# Mutating a nanobody against a Streptomyces DUF6924 protein

The target is a DUF6924 domain-containing protein from Streptomyces, and the sequence here may cover just one domain of it. The binder is a 118-residue nanobody, numbered sequentially rather than by an antibody scheme.

Target sequence: MDAALVVRTDYGHEPIWRAIVTELTQPWGEDDERAALVHIVDDPAWSDATVEEIRAAAQAGDRTVFLVDSTAIRHSHFAMLAVDLDTTEETIPGQGTFRLEPAAVQEVHMQRFIDNVSFTDYIDQAARDPDNIVWSPY

Starting binder: QVQLVESGGGLVQPGGSLRLSCVDSRSILSMASNNWYRQAPGKERELVAALRVLGSAKYADSVKGRFTISRDNAKNTVYLQMRDLKPEDTAVYYCNLAELRPGGGNPWGQGTQVTVSS

Modelled complex:
């Protein structure tokens, strides 16, 4: 399984960024038995990049990318943006994203990698949540 | 592997102009984000300009309005047009690709020295 792809797009709040990275690199799973496997893109060239710019830069094999954007930095739960990369034909602009807490990134990445949970199922899960995010199940 | 060749640096007087070029000999990766960075003596490398795949440009505040990044896809070349050069623009300028997941690393170009007169 390739590492979860995380892209920093907000570059104005370094201490909060470091806190999110710390969370992303924690062990995960039911008893914290799984080591984190993340690839972090921390290059100002991606500052304020849009979802469409991120999708255009994505390479074959990646199913989901996770953004730490300005919304995540200001969010009470630091909710990152998950972006669907499996779209082969775009007919519904603005769709194919949902918010999730940093602690949920590894689980979502794994479930998408093994094709166990669809991206649409996560969108629906977030929509039913009172805070409109996907939480870690642990 | 991507192989980048920078050129166009040199010595200029304050207020002068230079155009830097970055040529990717393999061409197919011109679809990646193409960036210019610089490193002055005693400083960390900093982003100068980025040209994203969809054509938008990002600039460091210190160069906005003076520098313009552009691409000529027919020549596989990314340009940095620098105008109204100042002594603080003195640095080695580097070209690089900003891939989300590098295929064989994210190699730096050789760099080109820009010196705005002393």
């Amino acid at each position: 399984m390739d590492a979860a792809l995380v892209v920093r797009t907000d570059y104005g709040h370094e201490p909060i960024w470091r806190a999110i990275v710390t969370e992303l690199t924690q062990p995960w799973g039911e008893d914290d038995e799984r080591a984190a496997l993340v690839h972090i893109v921390d290059d100002p060239a991606w500052s304020d990049a849009t979802v469409e710019e991120i999708r255009a830069a994505a390479q074959a094999g990646d199913r989901t990318v996770f953004l730490v954007d300005s919304t995540a930095i200001r969010h009470s739960h630091f909710a990152m943006l998950a972006v669907d990369l499996d779209t082969t034909e775009e007919t519904i602009p603005g769709q194919g994203t949902f918010r999730l807490e940093p602690a949920a990134v590894q689980e979502v990445h794994m479930q998408r990698f093994i094709d166990n949970v669809s991206f649409t199922d996560y969108i629906d899960q977030a929509a039913r949540d009172p805070d409109n995010i996907v939480w870690s199940p642990y | 592997q991507v192989q980048l060749v920078e050129s166009g640096g040199g010595l200029v007087q304050p207020g002068g102009s230079l155009r830097l070029s970055c040529v990717d000999s393999r061409s197919i990766l011109s679809m990646a984000s193409n960036n210019w960075y610089r490193q002055a003596p005693g400083k960390e490398r900093e982003l100068v300009a980025a040209l994203r795949v969809l054509g938008s440009a990002k600039y460091a505040d210190s160069v906005k309005g003076r520098f313009t990044i552009s691409r000529d896809n027919a020549k596989n070349t990314v340009y940095l047009q620098m105008r109204d050069l100042k002594p603080e623009d003195t640095a080695v300028y580097y070209c690089n690709l900003a891939e989300l997941r590098p295929g064989g690393g994210n190699p730096w170009g050789q760099g080109t020295q820009v010196t705005v007169s002393s």

The site combines strand residues Leu5, Val7, His39 and Val41 with helices and loops running from Asp43 to Asp62. It mixes hydrophobic side chains, including Trp46, with acidic ones such as Asp48 and Glu53. At the start, the binder's CDR2 lies along target residues between Ala45 and Ala56, while CDR3 reaches the strands.

All structures and binding effects below are computed, so they are plausible estimates rather than measurements. Each mutant is built from and compared with the working design, the best one so far.

## 1. R52H/L54N/K58H

For the R52H/L54N/K58H mutant, predicted binding strength shrinks sharply. In the starting CDR2, Arg52 and Lys58 form salt bridges with target Glu53 and Asp48, respectively, while Leu54 rests against target Glu52, Glu53 and Ala56. The mutant cannot be placed reliably on the target. Two mostly neutral histidines and a polar asparagine may give up too much charge pairing and packing at once. The starting design stays.

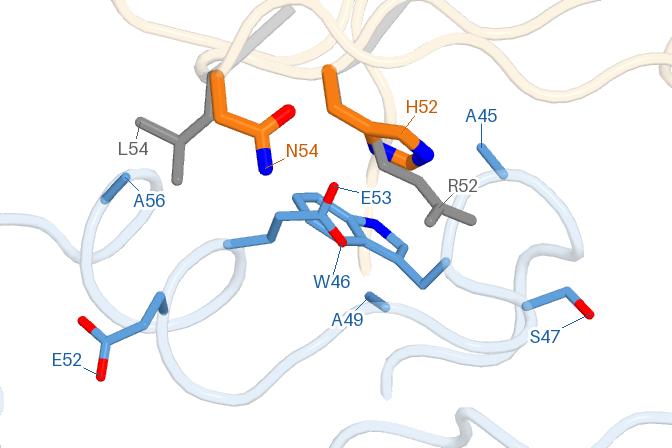
R52H/L54N overlaid on the earlier pose, with old side chains gray, new ones orange and target residues, including Trp46, Glu53 and Ala56, blue. Each close-up shows one of several predicted models, with close polar atoms joined by dashes; the text goes by what most predictions agree on, which may be fewer bonds.

## 2. R52V/L100I

I'd call R52V/L100I a heavy loser for predicted binding. Binder Leu100, in CDR3, sits among target Leu5, Val7, Trp46 and Ala57, and its backbone hydrogen-bonds to His39. No trustworthy pose emerges for the mutant. Valine probably lacks the reach of binder Arg52, and isoleucine, branching nearer the backbone, may fit the hydrophobic pocket less well than leucine. Neither is kept.

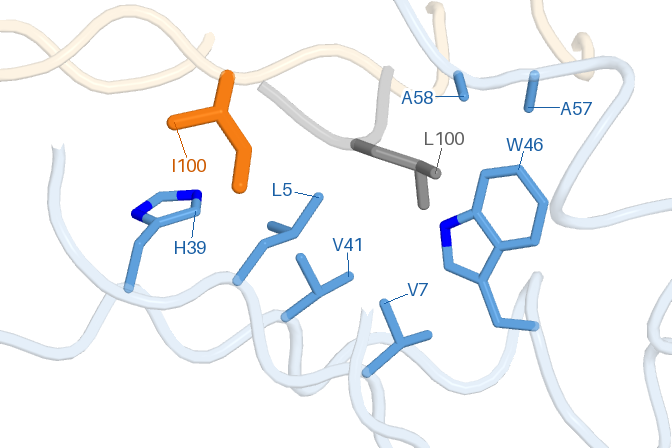
L100I overlaid on the earlier pose, near target Leu5, Val7, Trp46 and Ala57.

## 3. N35A/L100S

Assuming the binder acquires N35A/L100S, the complex is expected to be much less stable. Binder Asn35 only grazes target Ala45, whereas Leu100 occupies the pocket. A small, polar serine would leave that greasy surface poorly covered, making it the likelier culprit, although the mutant's pose is too uncertain to confirm this. The pair is dropped.

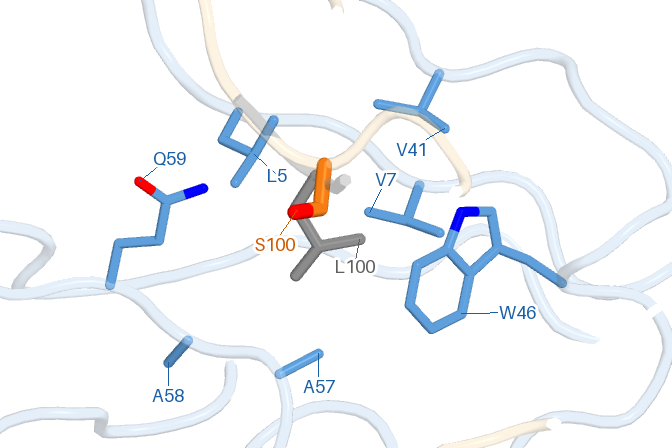
L100S with target Leu5, Val7, Val41 and Trp46.

## 4. L54M/A98D/L100P

With L54M/A98D/L100P in place, the target is predicted to be engaged far worse than by the working design. There is no dependable pose to inspect. Aspartate puts a charge where binder Ala98 meets target Trp46, and proline could distort the CDR3 backbone that bonds to target His39. Methionine at binder position 54, beside the target helix, looks milder but cannot be judged separately. None is retained.

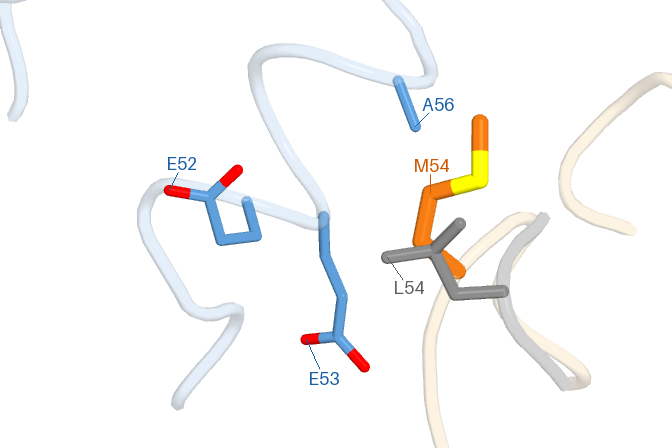
L54M overlaid on the earlier pose, beside target Glu52, Glu53 and Ala56.

## 5. S56R/L100F

Change: S56R/L100F. Predicted effect on the binder's hold: tighter. Binder Ser56 hydrogen-bonds to target Glu53, and arginine replaces that bond with a salt bridge and packing. Binder Phe100 keeps the leucine's partners, extends to target Val41, Ile54 and Ala58, and adds a backbone hydrogen bond to Gln59. Elsewhere, binder Arg52 gains contact with target Trp46, and binder Ala98 with target Asp43.

The ring appears to fill the pocket more completely, though either mutation could contribute. Both enter the working design.

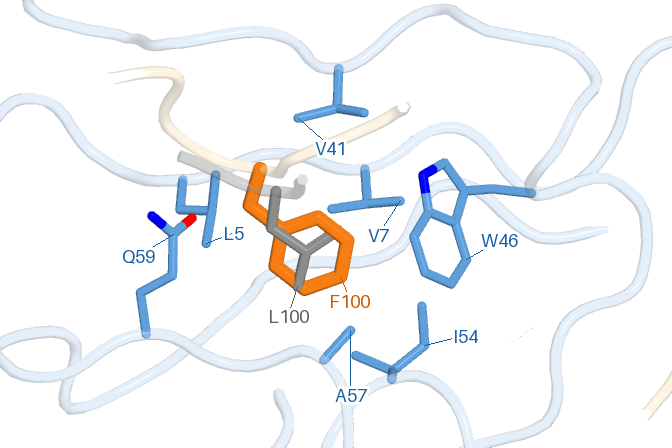
L100F among target Leu5, Val7, Val41, Trp46 and Ile54.

## 6. V53P/R56Q

For the V53P/R56Q mutant, computed binding strength grows. Binder Val53 touches target Ala56 alone, while proline also reaches Trp46 and Ala57. Binder Gln56 still lies against target Glu53, without the salt bridge. Binder Met31 picks up target Gln59, and binder Tyr37 loses its packing against target Asp43.

Proline's compact ring may both cover nonpolar surface and steady CDR2, and a positive charge at position 56 seems dispensable here. Both mutations are carried forward.

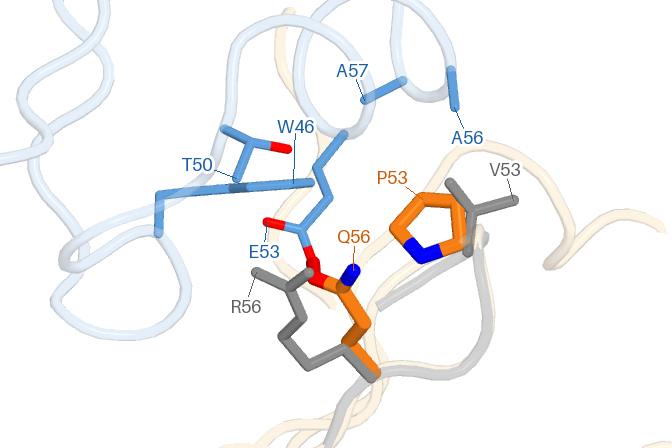
V53P/R56Q with target Trp46, Glu53, Ala56 and Ala57.

## 7. R52L/Q56G/F100L

I'd call R52L/Q56G/F100L a loser for modelled binding. Binder Leu52 contacts target Trp46, Ala49 and Glu53 but lacks arginine's salt bridge and its hydrogen bonds to the Ala45 and Ser47 backbone. Binder Gly56 hardly reaches Glu53, and Leu100 gives up target Ile54 and Ala58. All three side chains get smaller, so thinner packing is a plausible shared cause. The working design is unchanged.

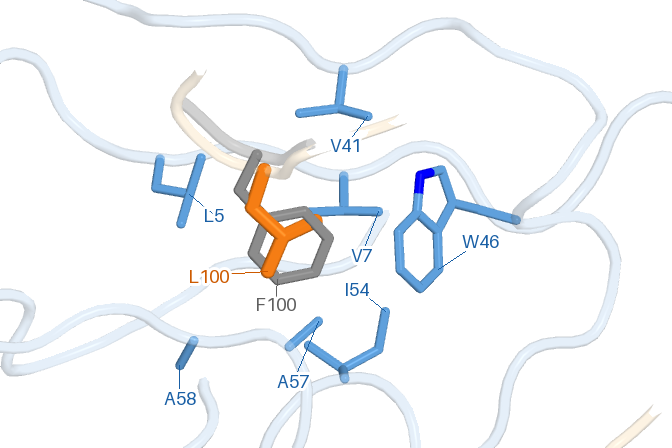
F100L with target Val41, Trp46, Ile54 and Ala58.

## 8. S33I/F100S

If the binder takes on S33I/F100S, the predicted complex is far less stable. Binder Ser33 and Phe100 both lie against target Trp46 beforehand, and afterwards no pose is convincing. Isoleucine may crowd the tryptophan, while serine at 100 would largely empty the pocket, as suspected in mutant 3. Both are discarded.

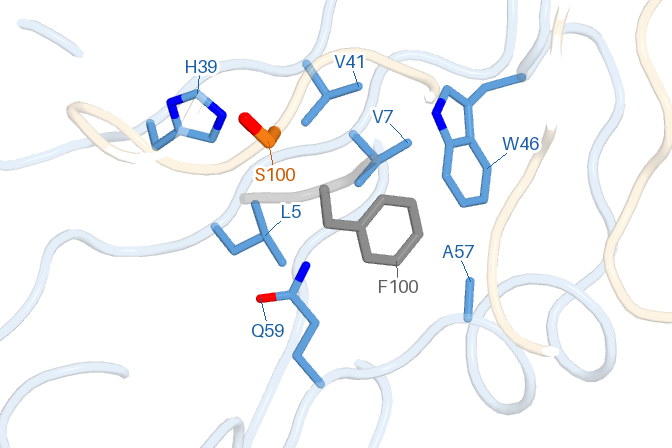
F100S with target Leu5, Val7, His39 and Trp46.

## 9. A50V/F100M

With A50V/F100M in place, modelled engagement is much poorer than for the working design. Binder Val50 touches target Ala45, as alanine does. Binder Met100 keeps most of the pocket but misses target Val41 and Ala58. Binder Met31 and Ala98 also lose target Gln59 and Asp43, respectively, although other packing appears.

A flexible chain may substitute badly for a flat ring, but these modest contact changes do not fully explain so large a drop. Neither mutation stays.

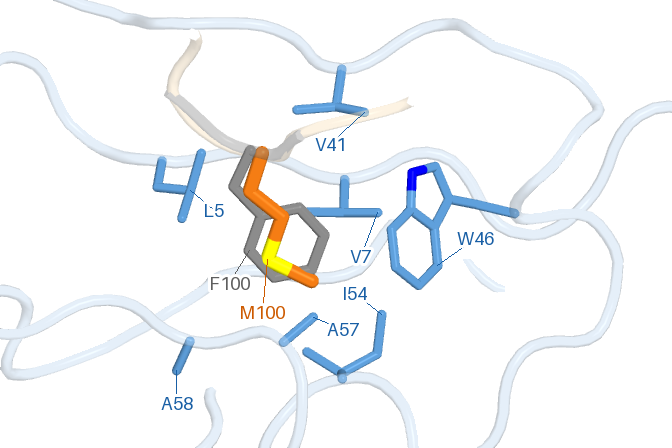
F100M with target Val7, Val41, Trp46 and Ala58.

## 10. S30N/R52P

Change: S30N/R52P. Expected effect on the binder's hold: much looser. Binder Ser30 has no consistent target partner, whereas Arg52 spans target Ala45, Trp46, Ser47, Ala49 and Glu53. The mutant's placement is unresolved. Proline probably cannot cover that stretch and may bend CDR2, especially next to binder Pro53. The pair is set aside.

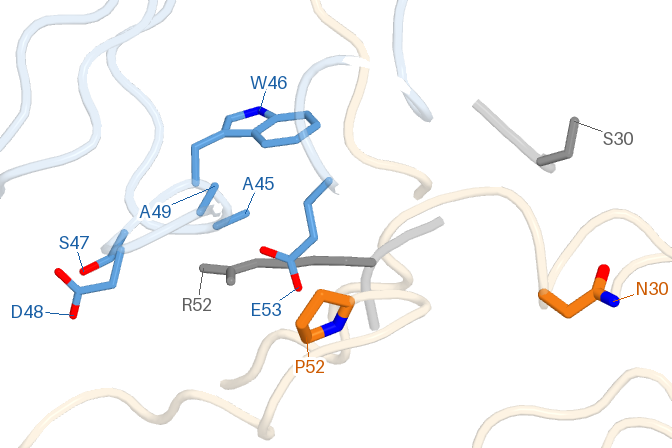
S30N/R52P with target Ala45, Trp46, Ser47 and Glu53.

## 11. N35H/F100W/R101Y

For the N35H/F100W/R101Y mutant, predicted binding strength falls steeply. Binder Arg101 normally pairs with target Asp62 and hydrogen-bonds to the Ala3 backbone, and tyrosine cannot supply that charge. Tryptophan may be too big for the pocket, while histidine adds bulk where binder Asn35 skims target Asp43 and Ala45. Without a reliable pose, these remain conjectures. The working design stands.

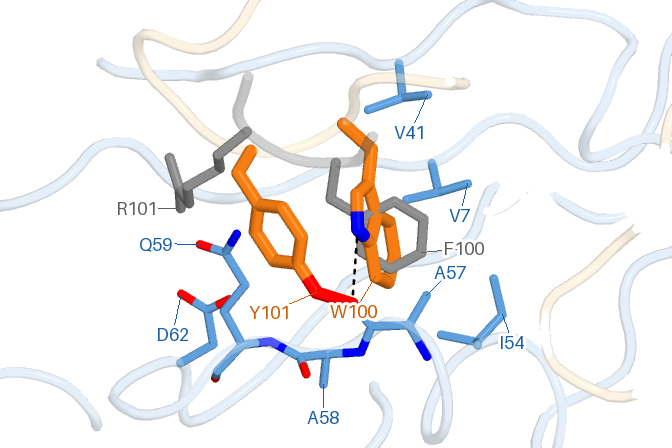
F100W/R101Y with target Val7, Val41, Gln59 and Asp62.

## 12. S33N/F100L

I'd call S33N/F100L a loser by a wide margin for predicted binding. Binder Asn33 stays against target Trp46 and adds a hydrogen bond to the Ala45 backbone. Binder Leu100, however, loses target Val41, Ile54 and Ala58, and binder Gln56 and Ala98 shed packing too. The added bond apparently fails to offset a less filled pocket, and asparagine may carry its own cost. Neither is adopted.

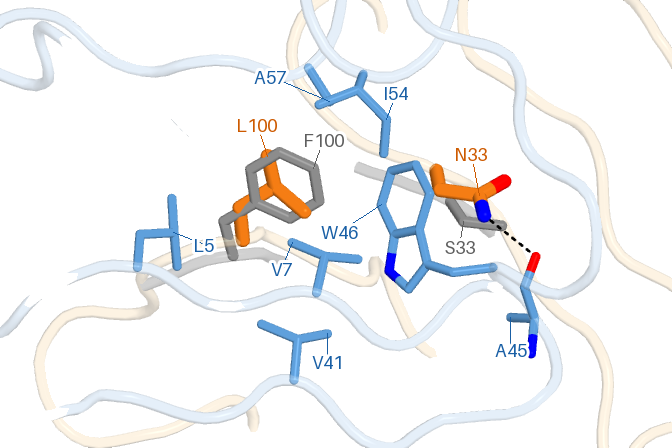
S33N/F100L with target Val41, Ala45, Trp46 and Ile54.

## 13. P53L/F100M

Assuming the binder acquires P53L/F100M, the computed complex is much less stable. Binder Leu53 retains target Ala57 but loses Trp46 and Ala56, despite being larger than proline. Binder Met100 again misses target Val41. Loop shape and pocket fit may both suffer, and their shares cannot be separated. Pro53 and Phe100 remain in the working design.

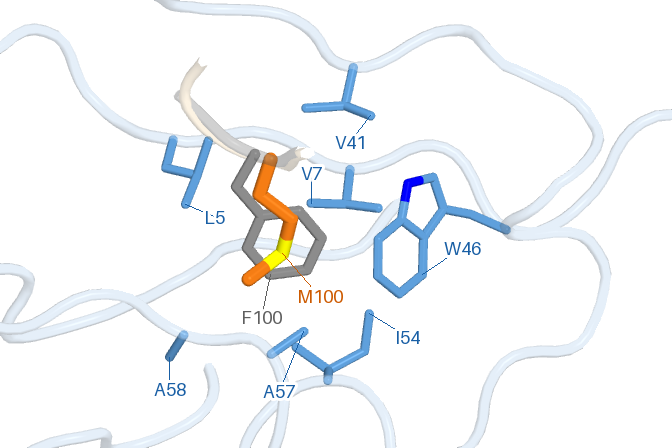
F100M among target Leu5, Val41, Trp46 and Ala57.

## 14. L54H/F100N

With L54H/F100N in place, the target is expected to be engaged far less well. No credible bound arrangement is found. Asparagine would bury a polar amide in the hydrophobic pocket, and histidine may sit less comfortably than binder Leu54 against target Glu52, Glu53 and Ala56. Both mutations are dropped.

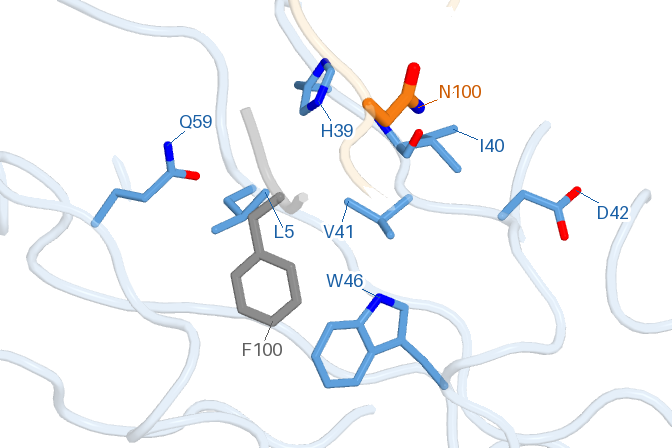
F100N overlaid on the earlier pose, near target Leu5, His39, Val41 and Trp46.

## 15. N35L/R52Y

Change: N35L/R52Y. Predicted effect on the binder's hold: far looser. Tyrosine replaces binder Arg52 and its polar network, while leucine brings a nonpolar group to binder position 35, near target Asp43. Either that leucine or the fit of tyrosine's hydroxyl-bearing ring could be responsible, and the pose is too uncertain to decide. The working design is retained.

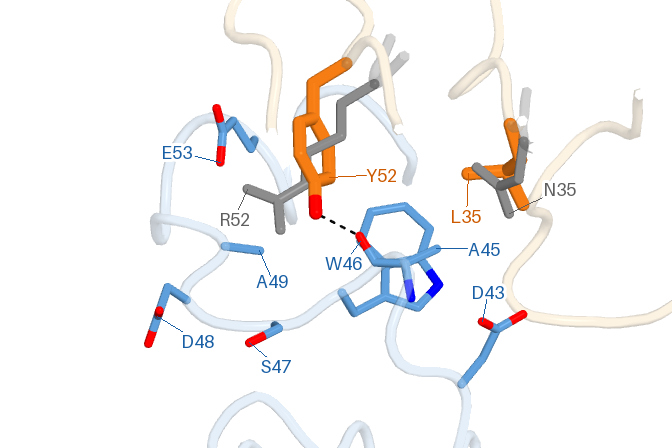
N35L/R52Y with target Asp43, Ala45, Trp46 and Glu53.

## 16. M31I/R52F/E99I

For the M31I/R52F/E99I mutant, predicted binding strength grows. Binder Phe52 trades arginine's hydrogen bonds and salt bridge for packing across target Ala45, Trp46, Ala49 and Glu53. Binder Ile31 keeps target Ala57 but releases Gln59, which now meets binder Ile99, where glutamate has no lasting contact.

The backbones of binder Leu54 and Gly55 gain hydrogen bonds to target Glu53, and binder Gln56 gains one to the target Asp48 backbone. In exchange, binder Tyr37, Leu47 and Ala50 lose contacts along target Asp43 to Ala45. CDR2 may settle differently around the ring, and removing Glu99 may ease repulsion from an acidic target. No single mutation can take the credit, and all three are carried forward.

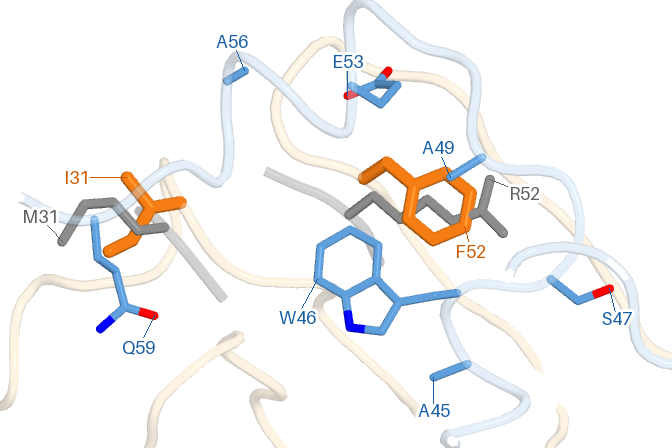
M31I/R52F with target Ala45, Trp46, Ala49, Glu53 and Gln59.

## 17. S33N/Q56R

I'd call S33N/Q56R a heavy loser for computed binding. Binder Asn33 again bonds to the target Ala45 backbone. Binder Arg56 forms a salt bridge with target Glu53 but loses glutamine's hydrogen bond to the Thr50 backbone. Backbone bonds from binder positions 54 and 56 to Glu53 disappear, and binder Phe52 and Pro53 lose target Ala45 and Trp46, respectively. The larger side chains may unseat CDR2 even as they make new bonds. Neither is kept.

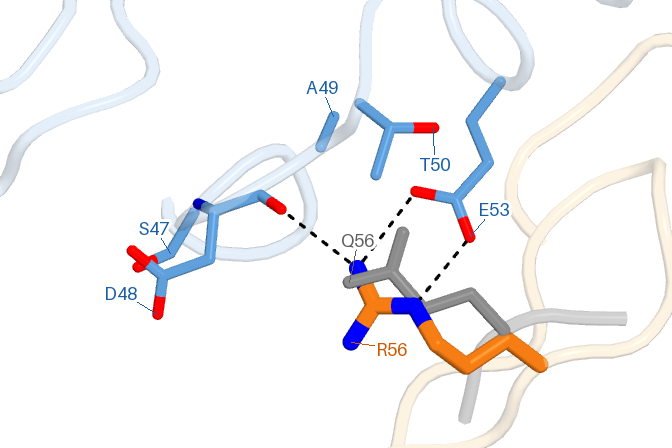
Q56R with target Asp48, Thr50 and Glu53.

## The resulting design

The best design is mutant 16, which carries M31I/R52F/V53P/S56Q/E99I/L100F relative to the start. It is predicted to bind far better than the starting nanobody, with a confidently modelled interface.

Final binder: QVQLVESGGGLVQPGGSLRLSCVDSRSILSIASNNWYRQAPGKERELVAALFPLGQAKYADSVKGRFTISRDNAKNTVYLQMRDLKPEDTAVYYCNLAIFRPGGGNPWGQGTQVTVSS

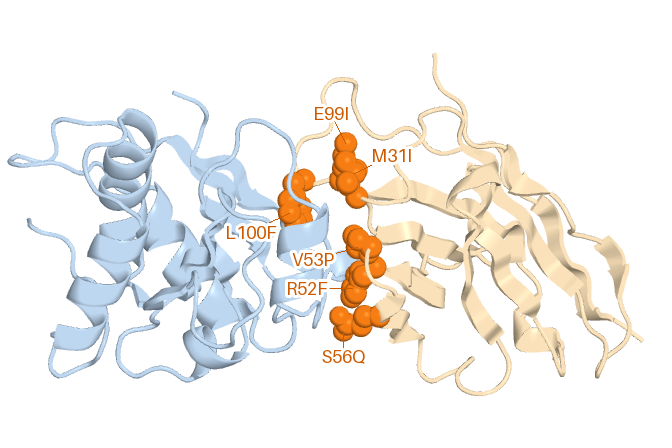
The whole final complex, with the target pale blue, the binder pale orange and side chains that differ from the start as orange spheres.

## What this target wants from a binder

The predictions favor phenylalanine at binder position 100, in the pocket formed by target Leu5, Val7, Val41, Trp46, Ile54 and Ala57. Every mutant replacing it fares worse, whether the substitute is polar, aliphatic or bulkier. Beside it, binder Arg101 pairs with target Asp62, while Ile31 and Ile99 cover target Ala57 and Gln59.

In CDR2, the favored combination is Phe52, Pro53 and Leu54 for nonpolar packing, with Gln56 and Lys58 hydrogen-bonding to the target backbone. Target Glu53 is held by the loop's own backbone, so a salt bridge to it appears optional.

The predictions argue against short side chains at binder position 52, proline at 52 or 100, enlarging Ser33 beside target Trp46, and replacing binder Asn35. Because the mutations always come in groups, each of these preferences is an inference. Together they favor close hydrophobic fit around target Trp46, supported by backbone hydrogen bonds, over extra polar contacts gained at the expense of that fit.